# Binding an archaeal MIP18 family-like domain-containing protein

Target sequence: MSEASSAIHRTVARTLRKRKDPHGKSITDPAVLKGVEIDDAGIVELWIRPSNPHCPCCLDDLIDLRGVLKKQRGILACHIEVVGIPQSDRWTAAVNE

Starting minibinder: GEILRRARALLDAGRDGEAFDAMMRYLERYATPLIRRFARRMARKNADPGLSRAEQRRLIVRLFYIHRDYVRVMEARARRAN

Predicted complex (target, then binder):
Amino acid sequence: MSEASSAIHRTVARTLRKRKDPHGKSITDPAVLKGVEIDDAGIVELWIRPSNPHCPCCLDDLIDLRGVLKKQRGILACHIEVVGIPQSDRWTAAVNE
Amino acid sequence: GEILRRARALLDAGRDGEAFDAMMRYLERYATPLIRRFARRMARKNADPGLSRAEQRRLIVRLFYIHRDYVRVMEARARRAN
Repeated sequence: MSEASSAIHRTVARTLRKRKDPHGKSITDPAVLKGVEIDDAGIVELWIRPSNPHCPCCLDDLIDLRGVLKKQRGILACHIEVVGIPQSDRWTAAVNE
Repeated sequence: GEILRRARALLDAGRDGEAFDAMMRYLERYATPLIRRFARRMARKNADPGLSRAEQRRLIVRLFYIHRDYVRVMEARARRAN
């Protein structure tokens, strides 16, 4: 494992540990965070099931999370795939916009 | 721009394979070695005969968003060099 990959992984982990969604659920809760893939190139992919599929604040929170991650040193791209809810494809489009 | 608009137009028209190919050509020609390695990994995933059509489209759309983020970073860097 490269030192750069390790640093990106730590940055993502730190960012996610600090966050709760608008309903108080930790982003790192397995019911919410369904997957993470981190590439040495600085590409971060998250699979997230929102706590409330009918809540605009959950959508706004994911938009903000992506923005925060994209600002971190070493991250060139961040994709959040929304899963496990009705209209997940529309959420995914809105979050990655 | 132009590569992003073309890839988006192809996806909107349901021409997923053509969108994928256009993005791969861009990345193979112009991306850094690490980004090219990522692109080749995505190409291997796309070639999996077990993917349904819907799964394949989700993969290609995911690549589009990542590709767009990358292109936007590179365009921003070019502007700062002025």

The target site centres on strand residues I43, E45, W47 and H79, bordered by loop residues A41 and L76 and helical residues R66, K70 and N96. The 82-residue binder meets it with helices 3 and 4. All structures and binding changes here are computed rather than measured. Each variant is made from the current lead, initially the starting design, and every mutation is in the binder.

## The central strands and the A41 loop

Q: Does I66V at least match the current lead?

A: No, predicted binding falls far short. Binder I66, on helix 4, rests against target I43, E45 and H79. Valine is one carbon smaller and gives no reliable placement, suggesting that it underfills this spot.

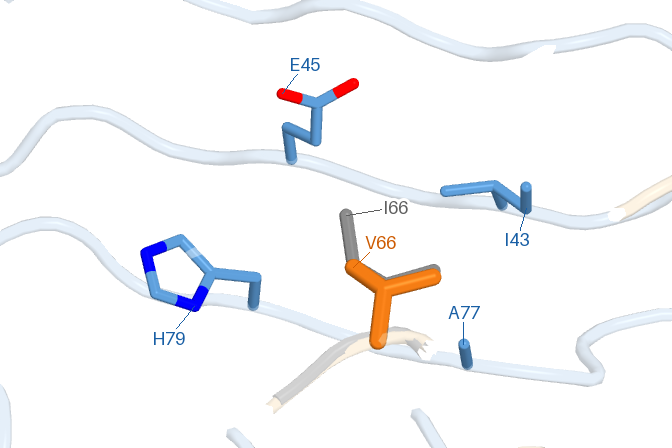
I66V is shown near target I43, E45 and H79, with the old side chain gray, the new one orange and target residues blue. In every panel, a dashed line is a polar contact in that particular model; some don't hold up in repeat predictions, and the text doesn't count them.

Q: Does binding go down after L34P?

A: Yes, it is predicted to drop. Leucine and proline at this helix 3 position both touch target A41, so the contacts do not explain the loss.

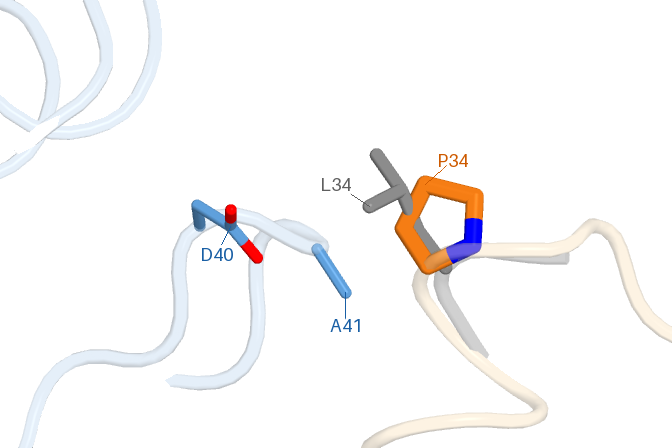
L34P is shown beside target D40 and A41.

Q: Does Y65W with I66V damage the interface?

A: Yes, modelled binding suffers greatly. Binder Y65 lies against target H79 and N96, but the variant has no dependable bound structure. I66V is already harmful alone, so the tryptophan's effect is unclear.

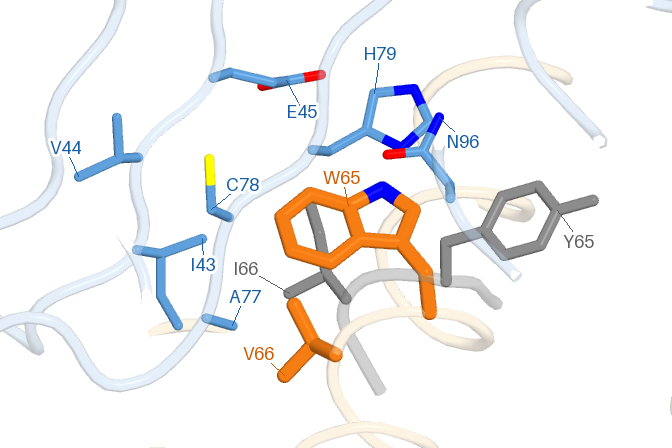
Y65W and I66V are shown near target I43, E45, H79 and N96.

Q: Does R62Y with Y70N clear the bar set by the current lead?

A: No, it is predicted to fall far below, with no trustworthy placement. On helix 4, binder R62 forms a salt bridge with target E45 and leans on W47 and H79, while binder Y70 covers target L76. Lost charge or lost nonpolar surface could be responsible.

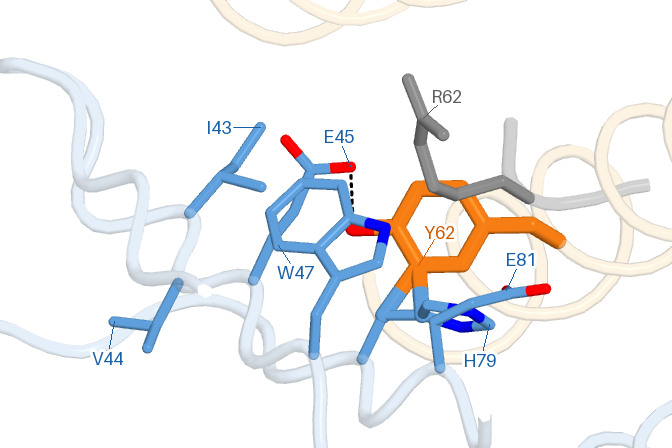
R62Y is shown near target E45, W47 and H79.

Q: Does binding weaken with L34E and R77E?

A: Yes, predicted binding drops sharply and the arrangement becomes uncertain. Binder L34 contacts target A41, and binder R77 only grazes target L76. Glutamate may suit these nonpolar neighbours poorly, but neither mutation is isolated.

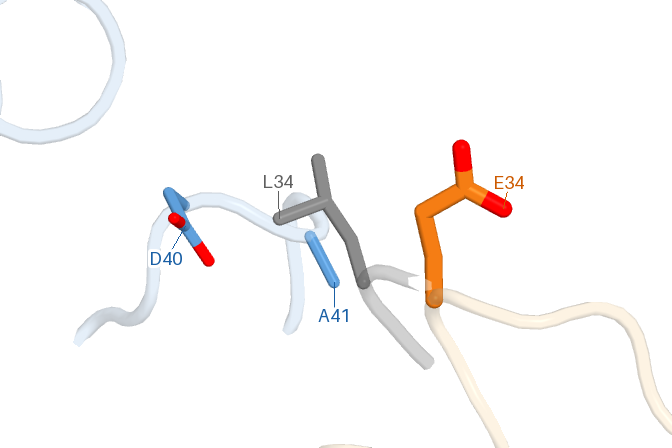
L34E is shown beside target D40 and A41.

## Charged patches and the supporting helices

Q: Does D69T harm the interface?

A: Yes, binding is expected to suffer badly. Binder D69, on helix 4, forms salt bridges with target R66 and K70 and a hydrogen bond to the target's C78 backbone. Neutral threonine yields no convincing complex, suggesting that the negative charge matters.

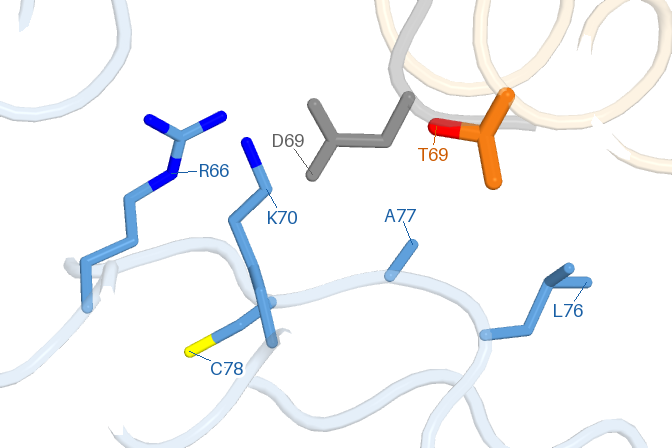
D69T is shown near target R66, K70 and C78.

Q: Is F38H with R62Y as good as the current lead?

A: No, it is computed to be far weaker and cannot be reliably placed. Binder F38, on helix 3, sits against target D39 and I43. Histidine is more polar, and tyrosine lacks arginine's charge for target E45, so either mutation may contribute.

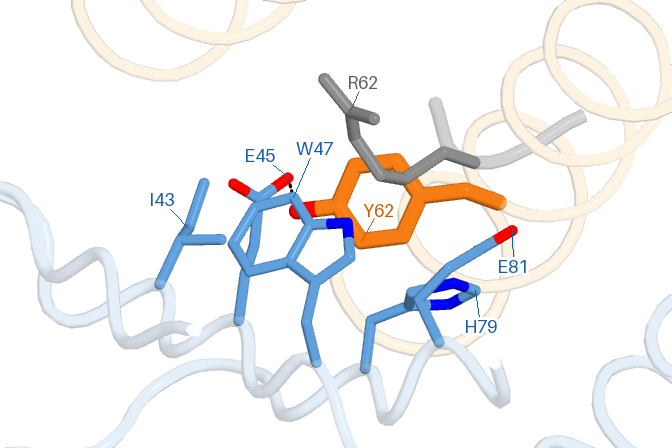
R62Y is shown with target I43, E45, W47 and H79.

Q: Does binding fall after D69L and R72E?

A: Yes, it falls steeply in the prediction, leaving no clear binding mode. Binder R72 has no lasting target contact, whereas leucine cannot replace binder D69's salt bridges. As with D69T, losing that charge is a plausible cause.

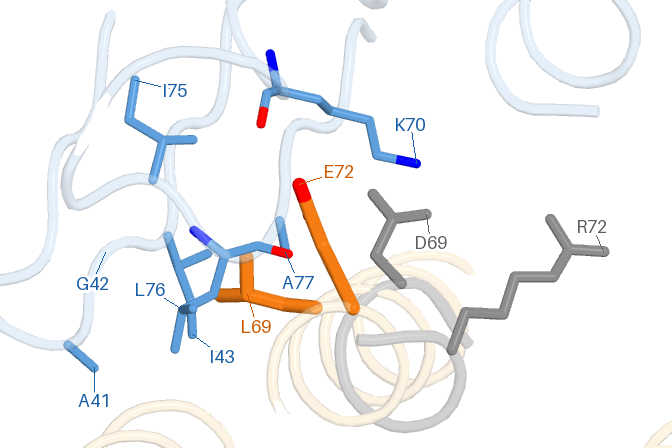
D69L and R72E are laid onto the earlier design's pose near target K70, L76 and A77.

Q: Does I3L hurt the interface?

A: Yes, modelled binding suffers heavily. Neither side chain at this helix 1 position steadily touches the target. Elsewhere, binder I35 loses target A41 and I43, and binder F38 loses target D39. Binder R41 gains a salt bridge to target E45, but binder R72 nears the like-charged target K70. Altered helix packing is possible, though the contacts give no direct explanation.

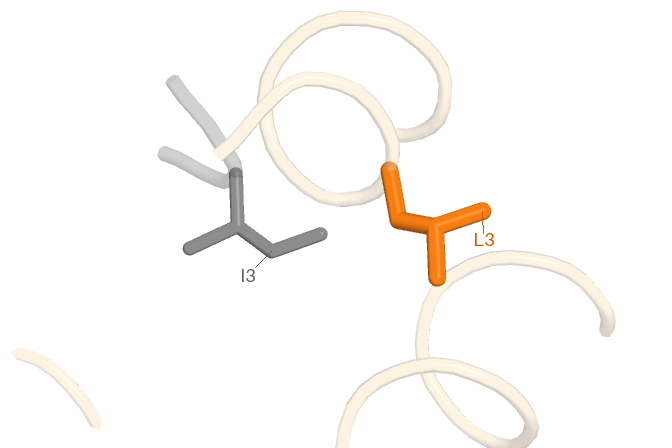
I3L is shown with the old binder laid onto the new pose and no target residue close enough to draw.

## The rim around L76, N96 and A41

Q: Does Y70V measure up to the current lead?

A: Yes, and it surpasses it in predicted binding, becoming the current lead. Valine keeps tyrosine's contact with target L76, while binder I35 moves from target A41 and I43 to L76. A compact nonpolar side chain may let the helices settle better around this leucine.

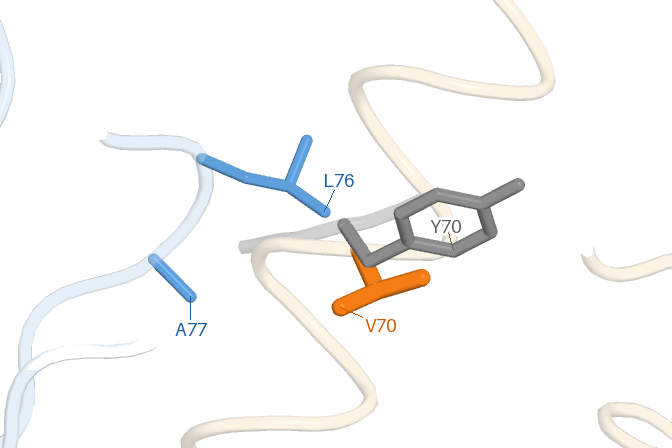
Y70V is shown beside target L76 and A77.

Q: With V70 carried forward, does R68E lower binding?

A: Yes, computed binding drops greatly. Although binder R68, on helix 4, lies near the positive target R66, it hydrogen-bonds to the backbone of target N96 and touches E97. Glutamate keeps no steady contact, so those interactions seem to outweigh the repulsion.

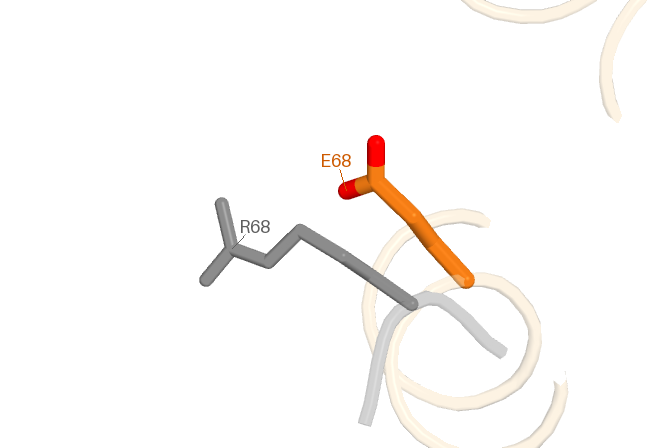
R68E is shown with the old binder laid onto the new pose and no target residue within drawing range.

Q: Do F38L and R68T damage the interface?

A: Yes, predicted binding suffers severely, with no settled placement. The binder gives up both an aromatic ring against target I43 and a long reach to target N96. Their effects cannot be separated here.

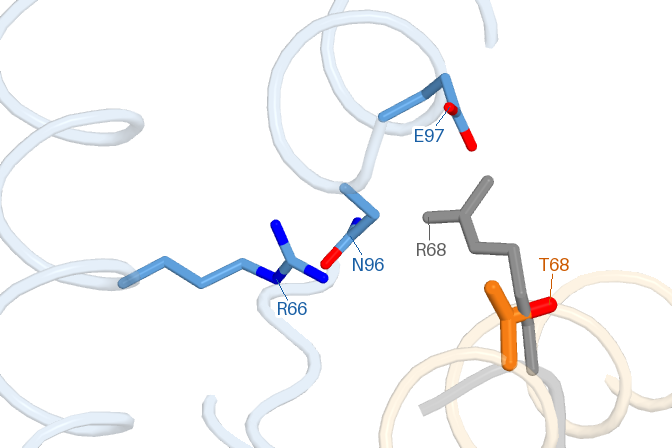
R68T is shown near target R66, N96 and E97.

Q: Does R25E with L34R keep up with the current lead?

A: Yes, it roughly matches it in the prediction, but is not carried forward. Binder position 25, on helix 2, has no steady target contact either way. Binder R34 touches target D40 and A41 just as leucine does in the current lead.

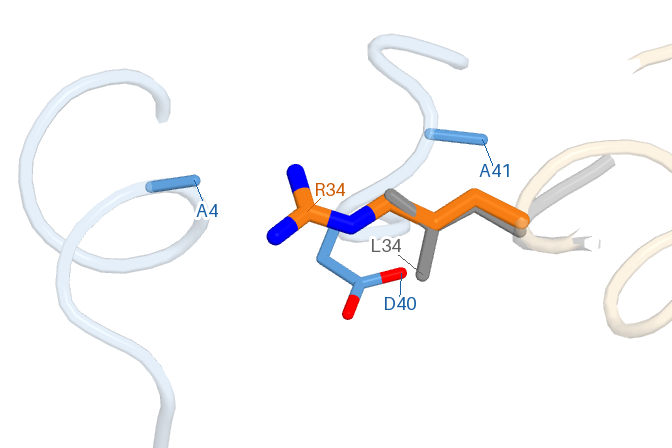
L34R is shown near target A4, D40 and A41.

## The face around H79 and its flanks

Q: Does binding decline with R62Y alone?

A: Yes, it is predicted to decline sharply, and no reliable complex emerges. This isolates a mutation previously seen in pairs and suggests that an aromatic ring cannot replace the salt bridge to target E45.

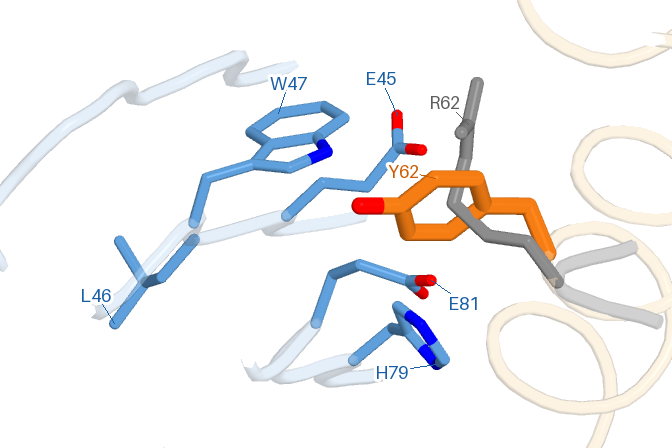
R62Y is laid onto the earlier design's pose near target E45, W47 and H79.

Q: Does I66N impair the interface?

A: Yes, modelled binding suffers greatly and the binder's position becomes unclear. Polar asparagine replaces the isoleucine against target I43, E45 and H79. Together with I66V, this suggests a need for enough nonpolar bulk.

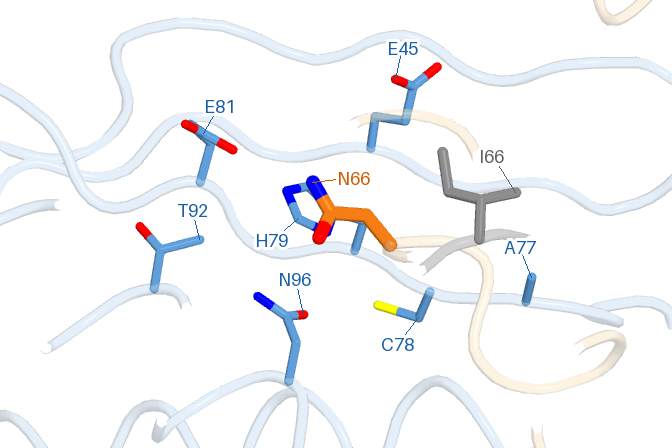
I66N is laid onto the earlier design's pose near target E45, A77 and H79.

Q: Does R62V with R68Y reach the current lead's level?

A: No, expected binding falls far short, without a credible placement. The binder loses the arginines that engage target E45 and the N96 backbone, and single mutations at each position are also costly.

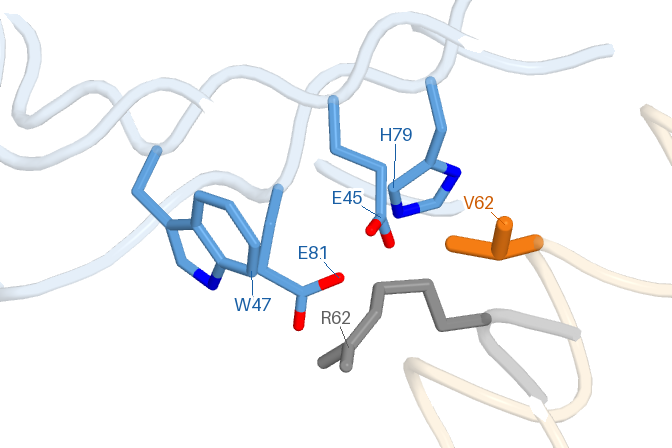
R62V is shown near target E45, W47 and H79.

Q: Does binding go down with L34M and F38N?

A: Yes, by a large predicted margin. Binder M34 keeps target A41 but not D40. Binder N38 hydrogen-bonds to target D40 and touches A41, giving up phenylalanine's contacts with D39 and I43. Binder M42 and V70 now reach target I43, while binder R62 loses target W47. The missing ring may matter, but it is not isolated.

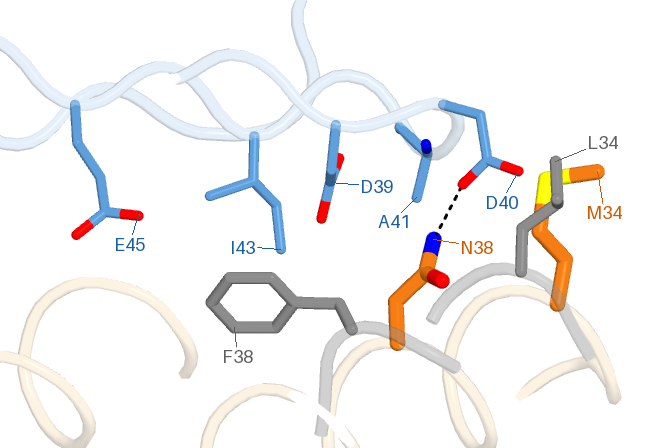
F38N and L34M are shown near target D39, D40, A41 and I43.

Q: Do L34P and Y65W damage the interface?

A: No, they are predicted to benefit binding, and both join the current lead. Binder W65 keeps target H79 and N96 and adds T92, A93 and E97. Binder P34 keeps target A41 and trades D40 for L76, which binder I35 releases. Binder F38 and R41 shift from target D39 to E45. The broader ring plausibly helps, especially as L34P alone is unfavorable in the starting design, but neither mutation is tested alone alongside V70.

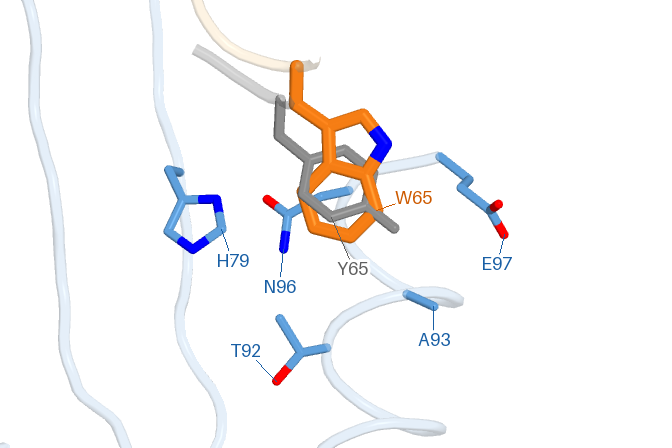
Y65W is shown with target H79, T92, A93, N96 and E97.

## The whole interface

The best design carries L34P, Y65W and Y70V. It has a confidently modelled interface and is predicted to bind far better than the start.

Final sequence: GEILRRARALLDAGRDGEAFDAMMRYLERYATPPIRRFARRMARKNADPGLSRAEQRRLIVRLFWIHRDVVRVMEARARRAN

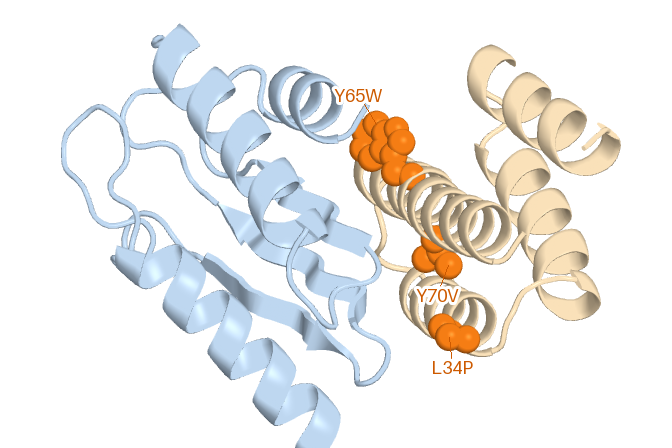
The final complex is shown with the target pale blue, the binder pale orange and the side chains changed by L34P, Y65W and Y70V as orange spheres.

The predictions favor a binder whose helix 4 carries most of the interface. Its nonpolar contacts are isoleucine at 66 against target I43 and H79, compact valine at 70 against target L76, and tryptophan at 65 spanning target H79 and the helix bearing T92 and A93. Around these, the favored charges are arginine at 62 for target E45, aspartate at 69 for target R66 and K70, and arginine at 68 for the target's N96 backbone.

On binder helix 3, the predictions support keeping phenylalanine at 38, although it is only changed in pairs. Position 34 depends on context, with proline favored only in the company of W65 and V70. The predictions argue against shrinking binder I66 or making it polar, removing the charges at 62 or 69, replacing R68, and assuming that a mild mutation away from the interface, such as I3L, is harmless.